Swapping residues in a nanobody against a dihydrolipoamide acetyltransferase

The target was the dihydrolipoamide acetyltransferase component of the pyruvate dehydrogenase complex from Nostocales, possibly just one domain of it.

Target sequence: MSRPFKIEIAESEEELKKRLQTANLGNQKEKLIMLWWIKSGQVKEQQEIGKRLAKDTSTVTRWLQKYRTGGLHELLEMKKALLCKTQNS

Starting nanobody, numbered sequentially along the chain: QVQLVESGGGSVQAGGSLRLSCAASGSTSSLSTLGWFRQAPGKEREGVAALIREFDFSYYADSVKGRFTVSLDNAKNTVYLQMNSLKPEDTALYYCAAVKSGEPWTFDGDGPYYWGQGTQVTVSA

A model of the two together, with the target as the first chain:
Amino acid sequence: MSRPFKIEIAESEEELKKRLQTANLGNQKEKLIMLWWIKSGQVKEQQEIGKRLAKDTSTVTRWLQKYRTGGLHELLEMKKALLCKTQNS
Amino acid sequence: QVQLVESGGGSVQAGGSLRLSCAASGSTSSLSTLGWFRQAPGKEREGVAALIREFDFSYYADSVKGRFTVSLDNAKNTVYLQMNSLKPEDTALYYCAAVKSGEPWTFDGDGPYYWGQGTQVTVSA
């Protein structure tokens, strides 16, 4: 059933918008837009996210759990290989 | 006032491609999400694809993901649906739809306020 959100979004609304504008992967954009809708107050229930994105509510619940436990890194499933080249400025 | 006019429908054999166009006119700067629905005979209208203008973010129903691509030409106020690897089950009347800023887009069709007249796509086996 639908649950009220009990989630604190660490990123600012502006940071989420910036990441949305620069994200390369569609599945990352879906997760980022979800957080932006929550942060900006556009969405108050998990079921509405599912209706907007054509996703099952269970998928949305899973995304939110990942965000709670590991932030954007866990939610976006970032891997070591994606970070391999920023050793020097 | 916003008007949406679709074009590009037609008949094609399975495996083929079609590109639909939807020209938007009127107060189009207020539109935040534009996209496509379809309705097959005897079935309910279903969302196919959506594009959120602010983020150039496109997303799709599972049944078309990987085969269809929605895009927007801001200069022409025209949204496109590129349909590849078409199947007979894609046969439907395709509608362009849109919402204004602050209004939600939903794939069940309850959210969109602006609708085109539809363009027929027929995919033969």

Every structure and every effect on binding described here was computed from a model of the interface, not measured.

1. The first mutant swapped F to M at position 55, F to L at position 57 and T to D at position 106. Computed binding fell far below that of the parent, the best design so far, and no reliable pose emerged. In the parent's CDR2 loop, F55 lay against target K17, L20, I33 and W36, and F57 against target K29, E30 and I33. In CDR3, T106 rested on target K51. Losing two rings from a largely greasy patch may have hurt, but the swaps could not be judged separately.

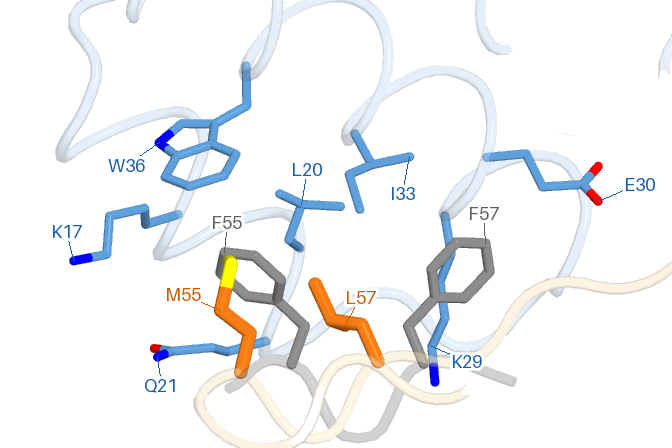
F to M at position 55 and F to L at position 57, with old side chains gray, new ones orange and target residues, including L20, I33 and W36, blue. In every panel, a dashed line is a polar contact in that particular model; the text follows the consensus of the predictions, so the two can differ.

2. A single swap, F to W at position 55, was predicted to weaken binding sharply. W is aromatic like F but larger, and the model could not place this nanobody on the target with confidence. With no new contacts to inspect, it was unclear why this parent failed to accommodate the ring beside target L20, I33 and W36.

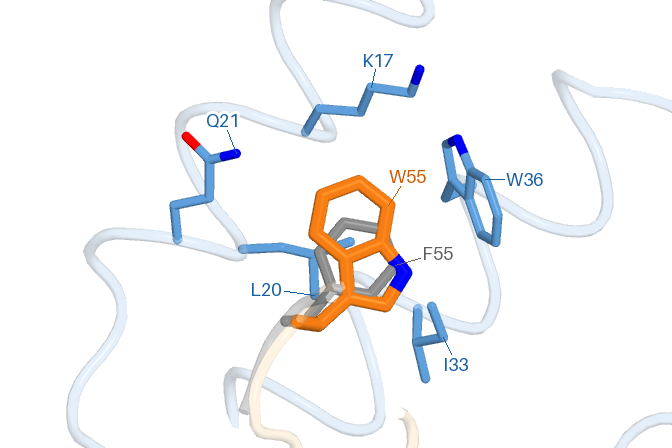
F to W at position 55, beside target K17, L20, I33 and W36.

3. Next came E to T at position 54, F to Q at position 57 and P to Y at position 104. This mutant was expected to be a much weaker binder, and its pose was uncertain. T could not reproduce the salt bridge from binder E54 to target K17, and Q offered a polar amide where a ring had covered target I33. Binder P104 had only grazed target E48 and R52. Any of the three swaps could have contributed.

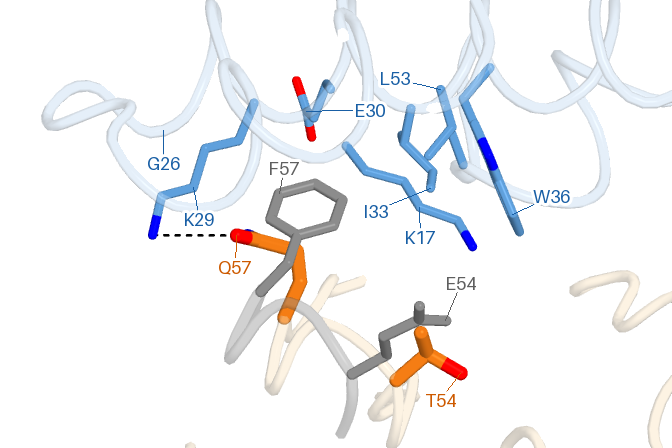
F to Q at position 57 and E to T at position 54, near target K17, K29, E30 and I33.

4. With W to Y at position 105, computed binding stayed about level, and the parent was kept. This CDR3 tryptophan had only brushed target K51 and R52, and the tyrosine still brushed R52. So light a contact apparently worked with either ring.

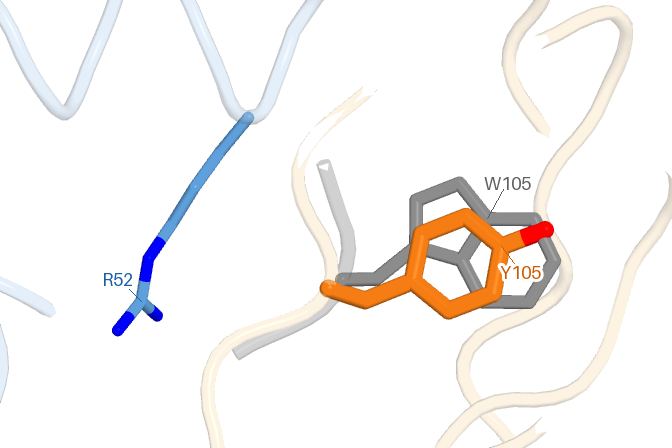
W to Y at position 105, next to target R52.

5. Swapping P to S at position 104 was predicted to diminish binding. Both side chains skimmed target E48 and R52, so the contacts did not explain the drop. Proline restricts the backbone, and it may have helped hold CDR3 in shape.

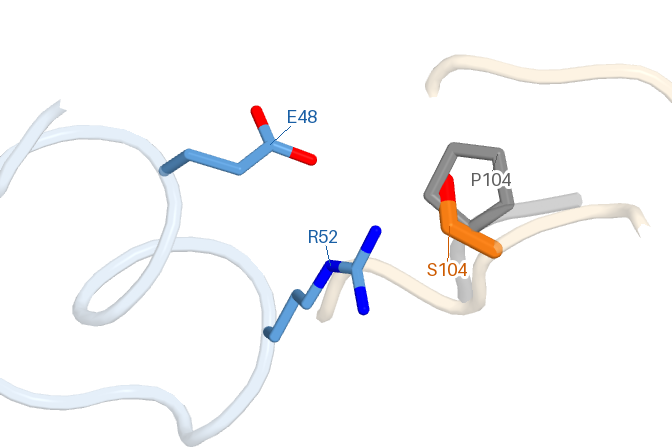
P to S at position 104, with target E48 and R52.

6. This mutant combined F to L at position 55, F to Q at position 57 and W to Q at position 105. Computed binding went down steeply, leaving no trustworthy pose. Three aromatic residues disappeared together, including the CDR2 pair that shared target I33. Leucine is hydrophobic but lacks a broad, flat face, and glutamine is polar, so poorer coverage of that patch was a plausible cause.

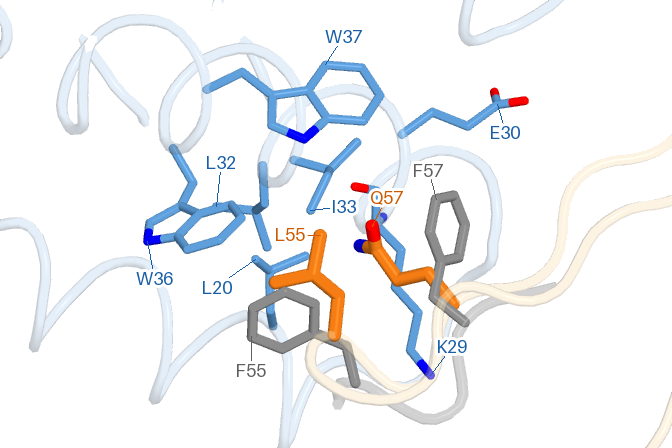
F to L at position 55 and F to Q at position 57, laid onto the parent's pose near target L20, I33 and W36.

7. The swap of P to F at position 112 was predicted to strengthen binding, and this mutant became the parent. Neither residue at this CDR3 position made lasting contact with the target. The gains appeared elsewhere: binder Y59 settled against target R52, and binder W105 against target W37 and R52. The effect was probably indirect, perhaps through a change in how the loop sat.

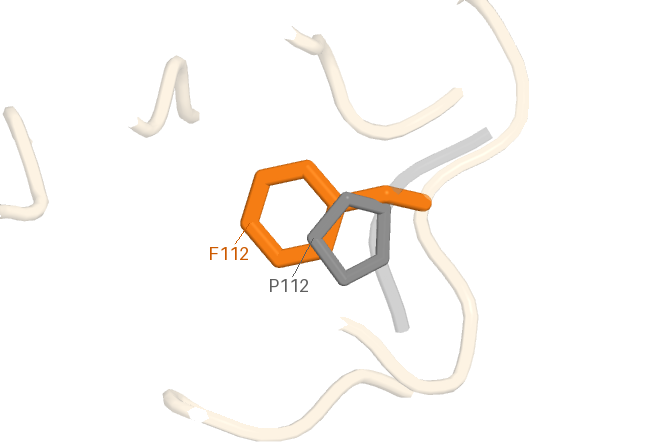
P to F at position 112, with no target residue close enough to draw.

8. The new parent received I to H at position 52, F to M at position 57 and T to V at position 106. The result was expected to be a far weaker binder, with no dependable pose. Binder I52 in CDR2 had touched target I33, a hydrophobic pairing that the more polar histidine might suit poorly. The mutant also gave up the ring lying along target K29 and E30 and the threonine hydroxyl near target K51, so the cause stayed open.

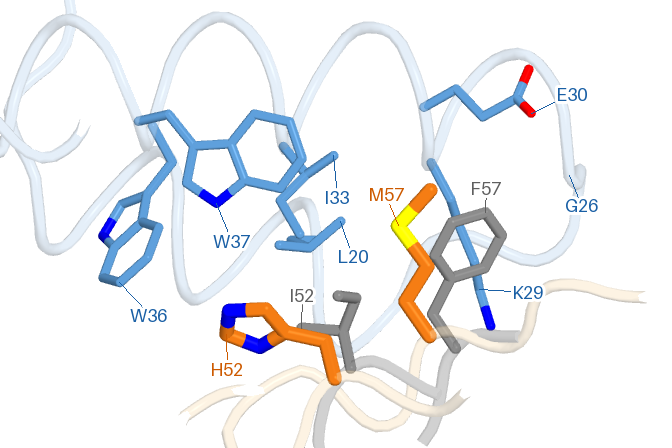
F to M at position 57 and I to H at position 52, near target K29, E30, I33 and W37.

9. Three swaps went in together: L to M at position 34, E to H at position 103 and F to Y at position 107. Computed binding dropped heavily, and the model found no convincing placement. Binder L34 in CDR1 had made no persistent target contact, and E103 had only grazed target R52. Binder F107 had formed a backbone-to-backbone hydrogen bond with target K51 and leaned on target A54. Tyrosine could in principle do both, so the old contacts offered no clear explanation.

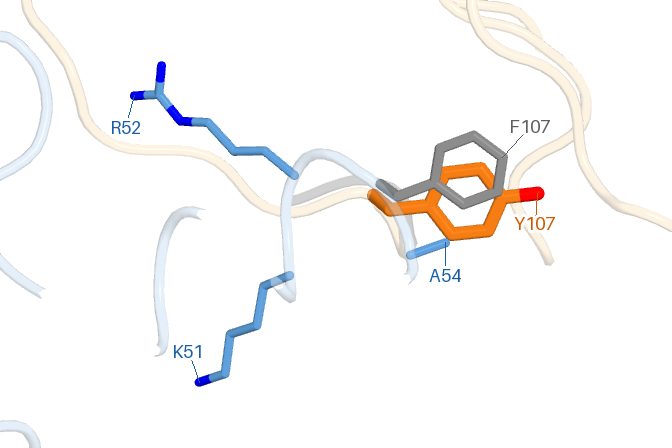
F to Y at position 107, beside target K51, R52 and A54.

10. Changing D to N at position 56, F to L at position 57 and F to G at position 107 was predicted to diminish binding greatly. Position 56 had no stable contact before or after. Binder L57 kept target K29 but traded E30 for L20. Binder G107 retained the backbone bond to target K51 but had no side chain to cover A54, while binder W105 gained a backbone hydrogen bond to target R52. Backbone bonding seemingly could not make up for the combined changes, which included two lost rings.

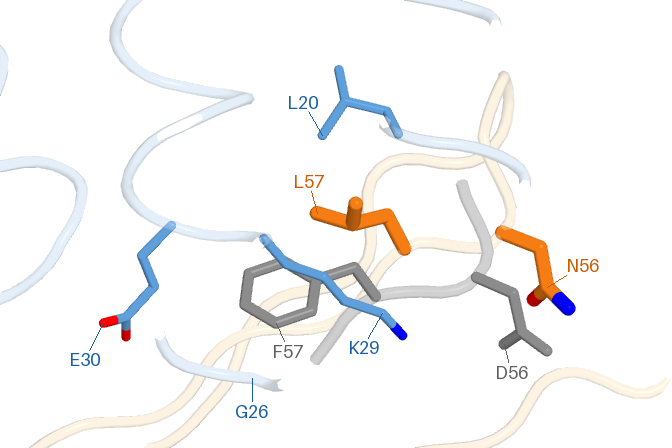
F to L at position 57 and D to N at position 56, with target L20, G26, K29 and E30.

11. Here the swaps were E to H at position 103, D to N at position 110 and F to P at position 112. Computed binding went down by a wide margin. Position 103 lost its faint contact with target R52, while the other two stayed clear of the target. Binder Y59 lost its hydrogen bond to the R52 backbone, and binder W105 came away from target W37 and R52. That fitted an indirect role for F112, although removing two negative charges may also have mattered opposite a surface rich in lysine and arginine.

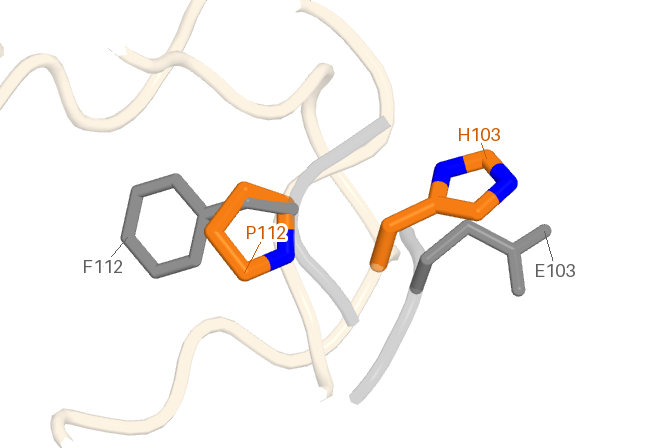
E to H at position 103 and F to P at position 112, with the parent laid onto the new pose and no target residue near enough to draw.

12. A mutant with V to I at position 99, W to Y at position 105 and F to Y at position 107 left computed binding essentially unchanged, so the parent stayed. The pose shifted, though position 99 remained out of contact. Binder Y105 gave up target W37 but gained a backbone hydrogen bond to R52. Binder Y107 lay against target K51 and R52, with a backbone bond to E48 replacing the one to K51. CDR2 picked up contacts with target K29, W37 and L53, while binder Y59 lost its hydrogen bond and T106 left target K51. Gains and losses seemed to cancel.

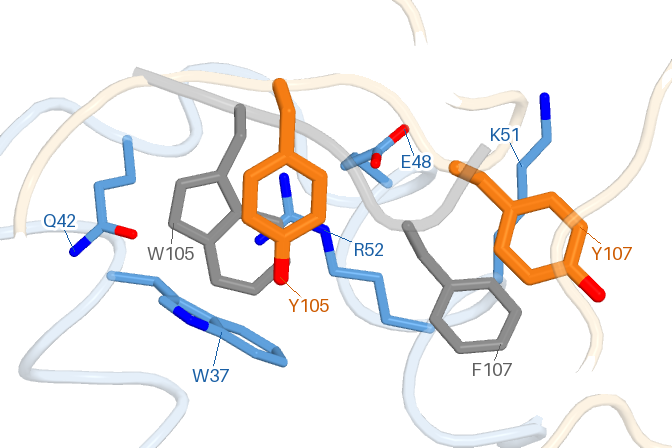
W to Y at position 105 and F to Y at position 107 near target E48, K51 and R52, with the parent laid onto the new pose.

13. Swapping F to R at position 57, Y to I at position 59 and W to D at position 105 was predicted to weaken binding severely. No credible pose remained. Arginine brought positive charge to a site beside target K29, and aspartate replaced a ring that had met target W37 and R52. Isoleucine lacked the hydroxyl of binder Y59, a CDR2 residue that had hydrogen bonded to the target R52 backbone and rested on L53. Each was a possible cost.

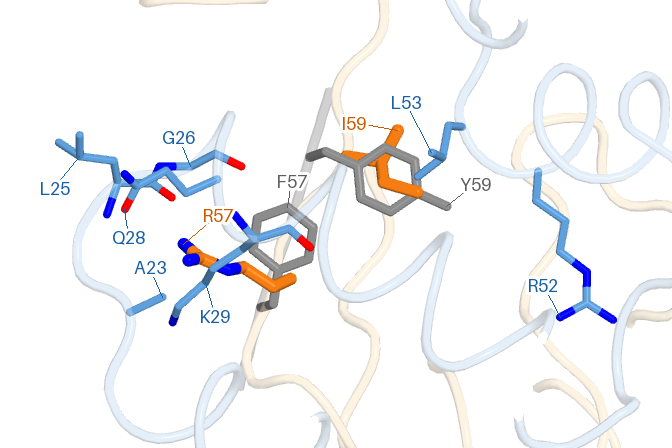
Y to I at position 59 and F to R at position 57, laid onto the parent's pose near target K29, R52 and L53.

14. With F to Y at position 57, E to L at position 103 and F to L at position 107, the nanobody was expected to be a much weaker binder. Its placement was again unresolved. Tyrosine preserved the ring beside target K29 and E30 but added a hydroxyl, while the leucines removed a charge near target R52 and a ring over target A54. Keeping position 57 aromatic was not enough in this combination.

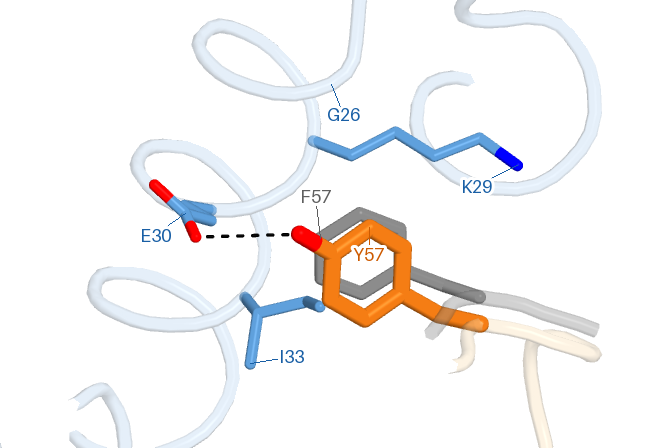
F to Y at position 57, beside target G26, K29, E30 and I33.

15. This mutant carried T to I at position 33, F to W at position 55 and W to Y at position 105. It was predicted to boost binding and took over as the parent. Binder W55 kept target K17, L20, I33 and W36, let go of Q21 and added a backbone hydrogen bond to K29. Binder Y105 held target R52 but left W37, which binder I52 now reached. The binder's own position 33, in CDR1, made no lasting target contact either way. Since the same tryptophan swap had fared badly in mutant 2, its effect apparently depended on the residues at 33, 105 or 112.

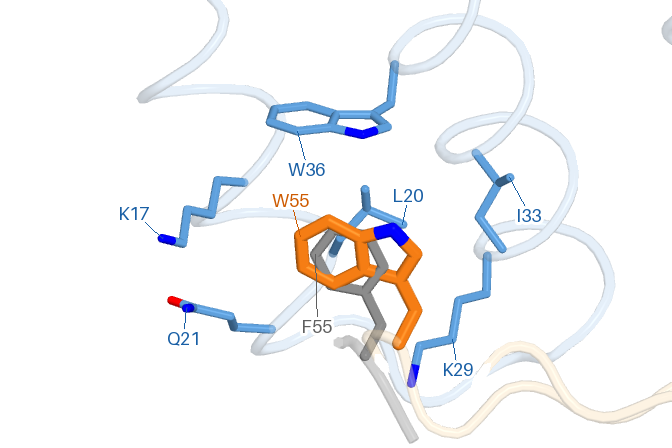
F to W at position 55, among target K17, L20, K29, I33 and W36.

16. Reverting W to F at position 55 made computed binding go down. The smaller ring still met target K17, L20 and W36, but lost I33 and the backbone bond to K29. Binder E54 regained its salt bridge to target K17 and binder Y105 reached target W37, evidently without making up the difference. This lone swap showed that tryptophan was favored in this parent, probably because it spanned more of the patch.

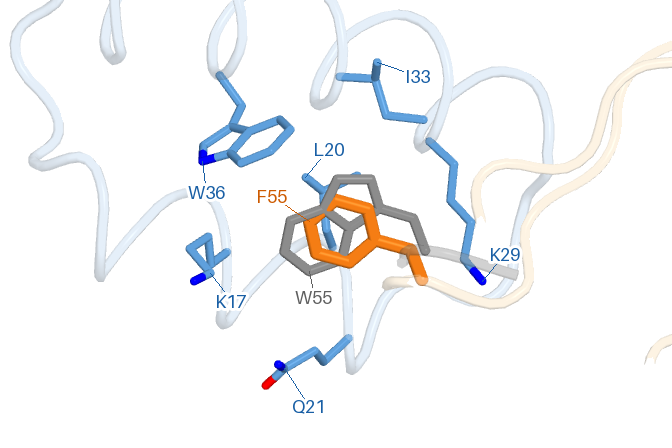
W to F at position 55, among target K17, L20, K29, I33 and W36.

17. Combining W to F at position 55, P to S at position 104 and Y to W at position 105 was predicted to weaken binding. Binder F55 again lost target I33 and the bond to K29. Binder S104 hydrogen bonded to target E48, W105 lay against target W37 and R52, and the salt bridge from binder E54 returned. Despite these added contacts, the outcome agreed with the earlier single swaps to F55 and S104.

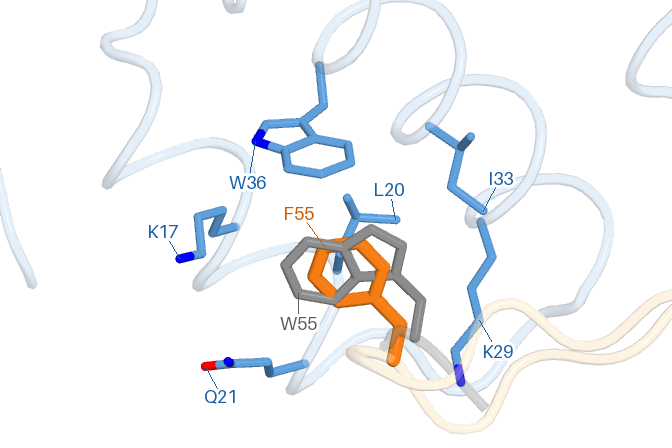
W to F at position 55, shown with target K17, L20, I33 and W36.

Mutant 15 was the best design overall, with a confidently modelled interface and far stronger predicted binding than the start. It carried T to I at position 33, F to W at position 55, W to Y at position 105 and P to F at position 112.

Final sequence: QVQLVESGGGSVQAGGSLRLSCAASGSTSSLSILGWFRQAPGKEREGVAALIREWDFSYYADSVKGRFTVSLDNAKNTVYLQMNSLKPEDTALYYCAAVKSGEPYTFDGDGFYYWGQGTQVTVSA

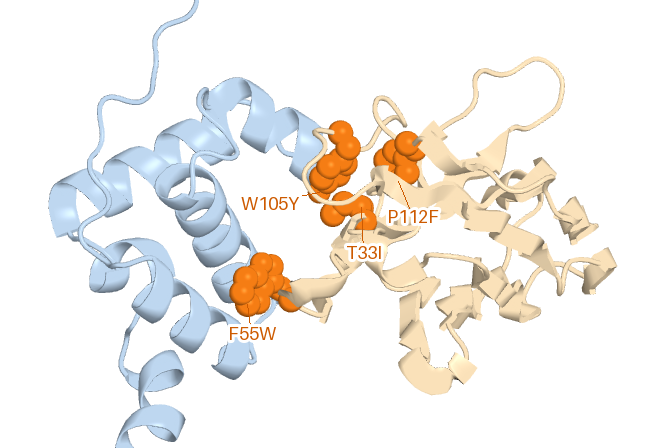
The whole final complex, with the target pale blue, the binder pale orange and side chains that differ from the start as orange spheres.

The predictions favored large hydrophobic side chains in CDR2. Binder W55 covered target K17, L20, I33 and W36, though it beat phenylalanine only alongside the other retained swaps. Binder I52 met target I33 and W37, and F57 lay along target G26, K29, E30 and I33. Every mutant that replaced F57 fell sharply in computed binding, but always with other swaps present.

Around target K51 to A54, the models favored rings and hydrogen bonds to the backbone. Binder Y59 bonded to the R52 backbone and rested on R52 and L53, and either Y or W at position 105 could meet R52. Binder T106 leaned on K51, while F107 paired backbones with K51 and covered A54. Behind the interface, F at position 112 and P at position 104 were preferred, perhaps for shaping CDR3.

The predictions argued against stripping the aromatic rings from CDR2, and against assuming that an extra salt bridge or hydrogen bond would repay lost coverage of target I33 and its neighbors.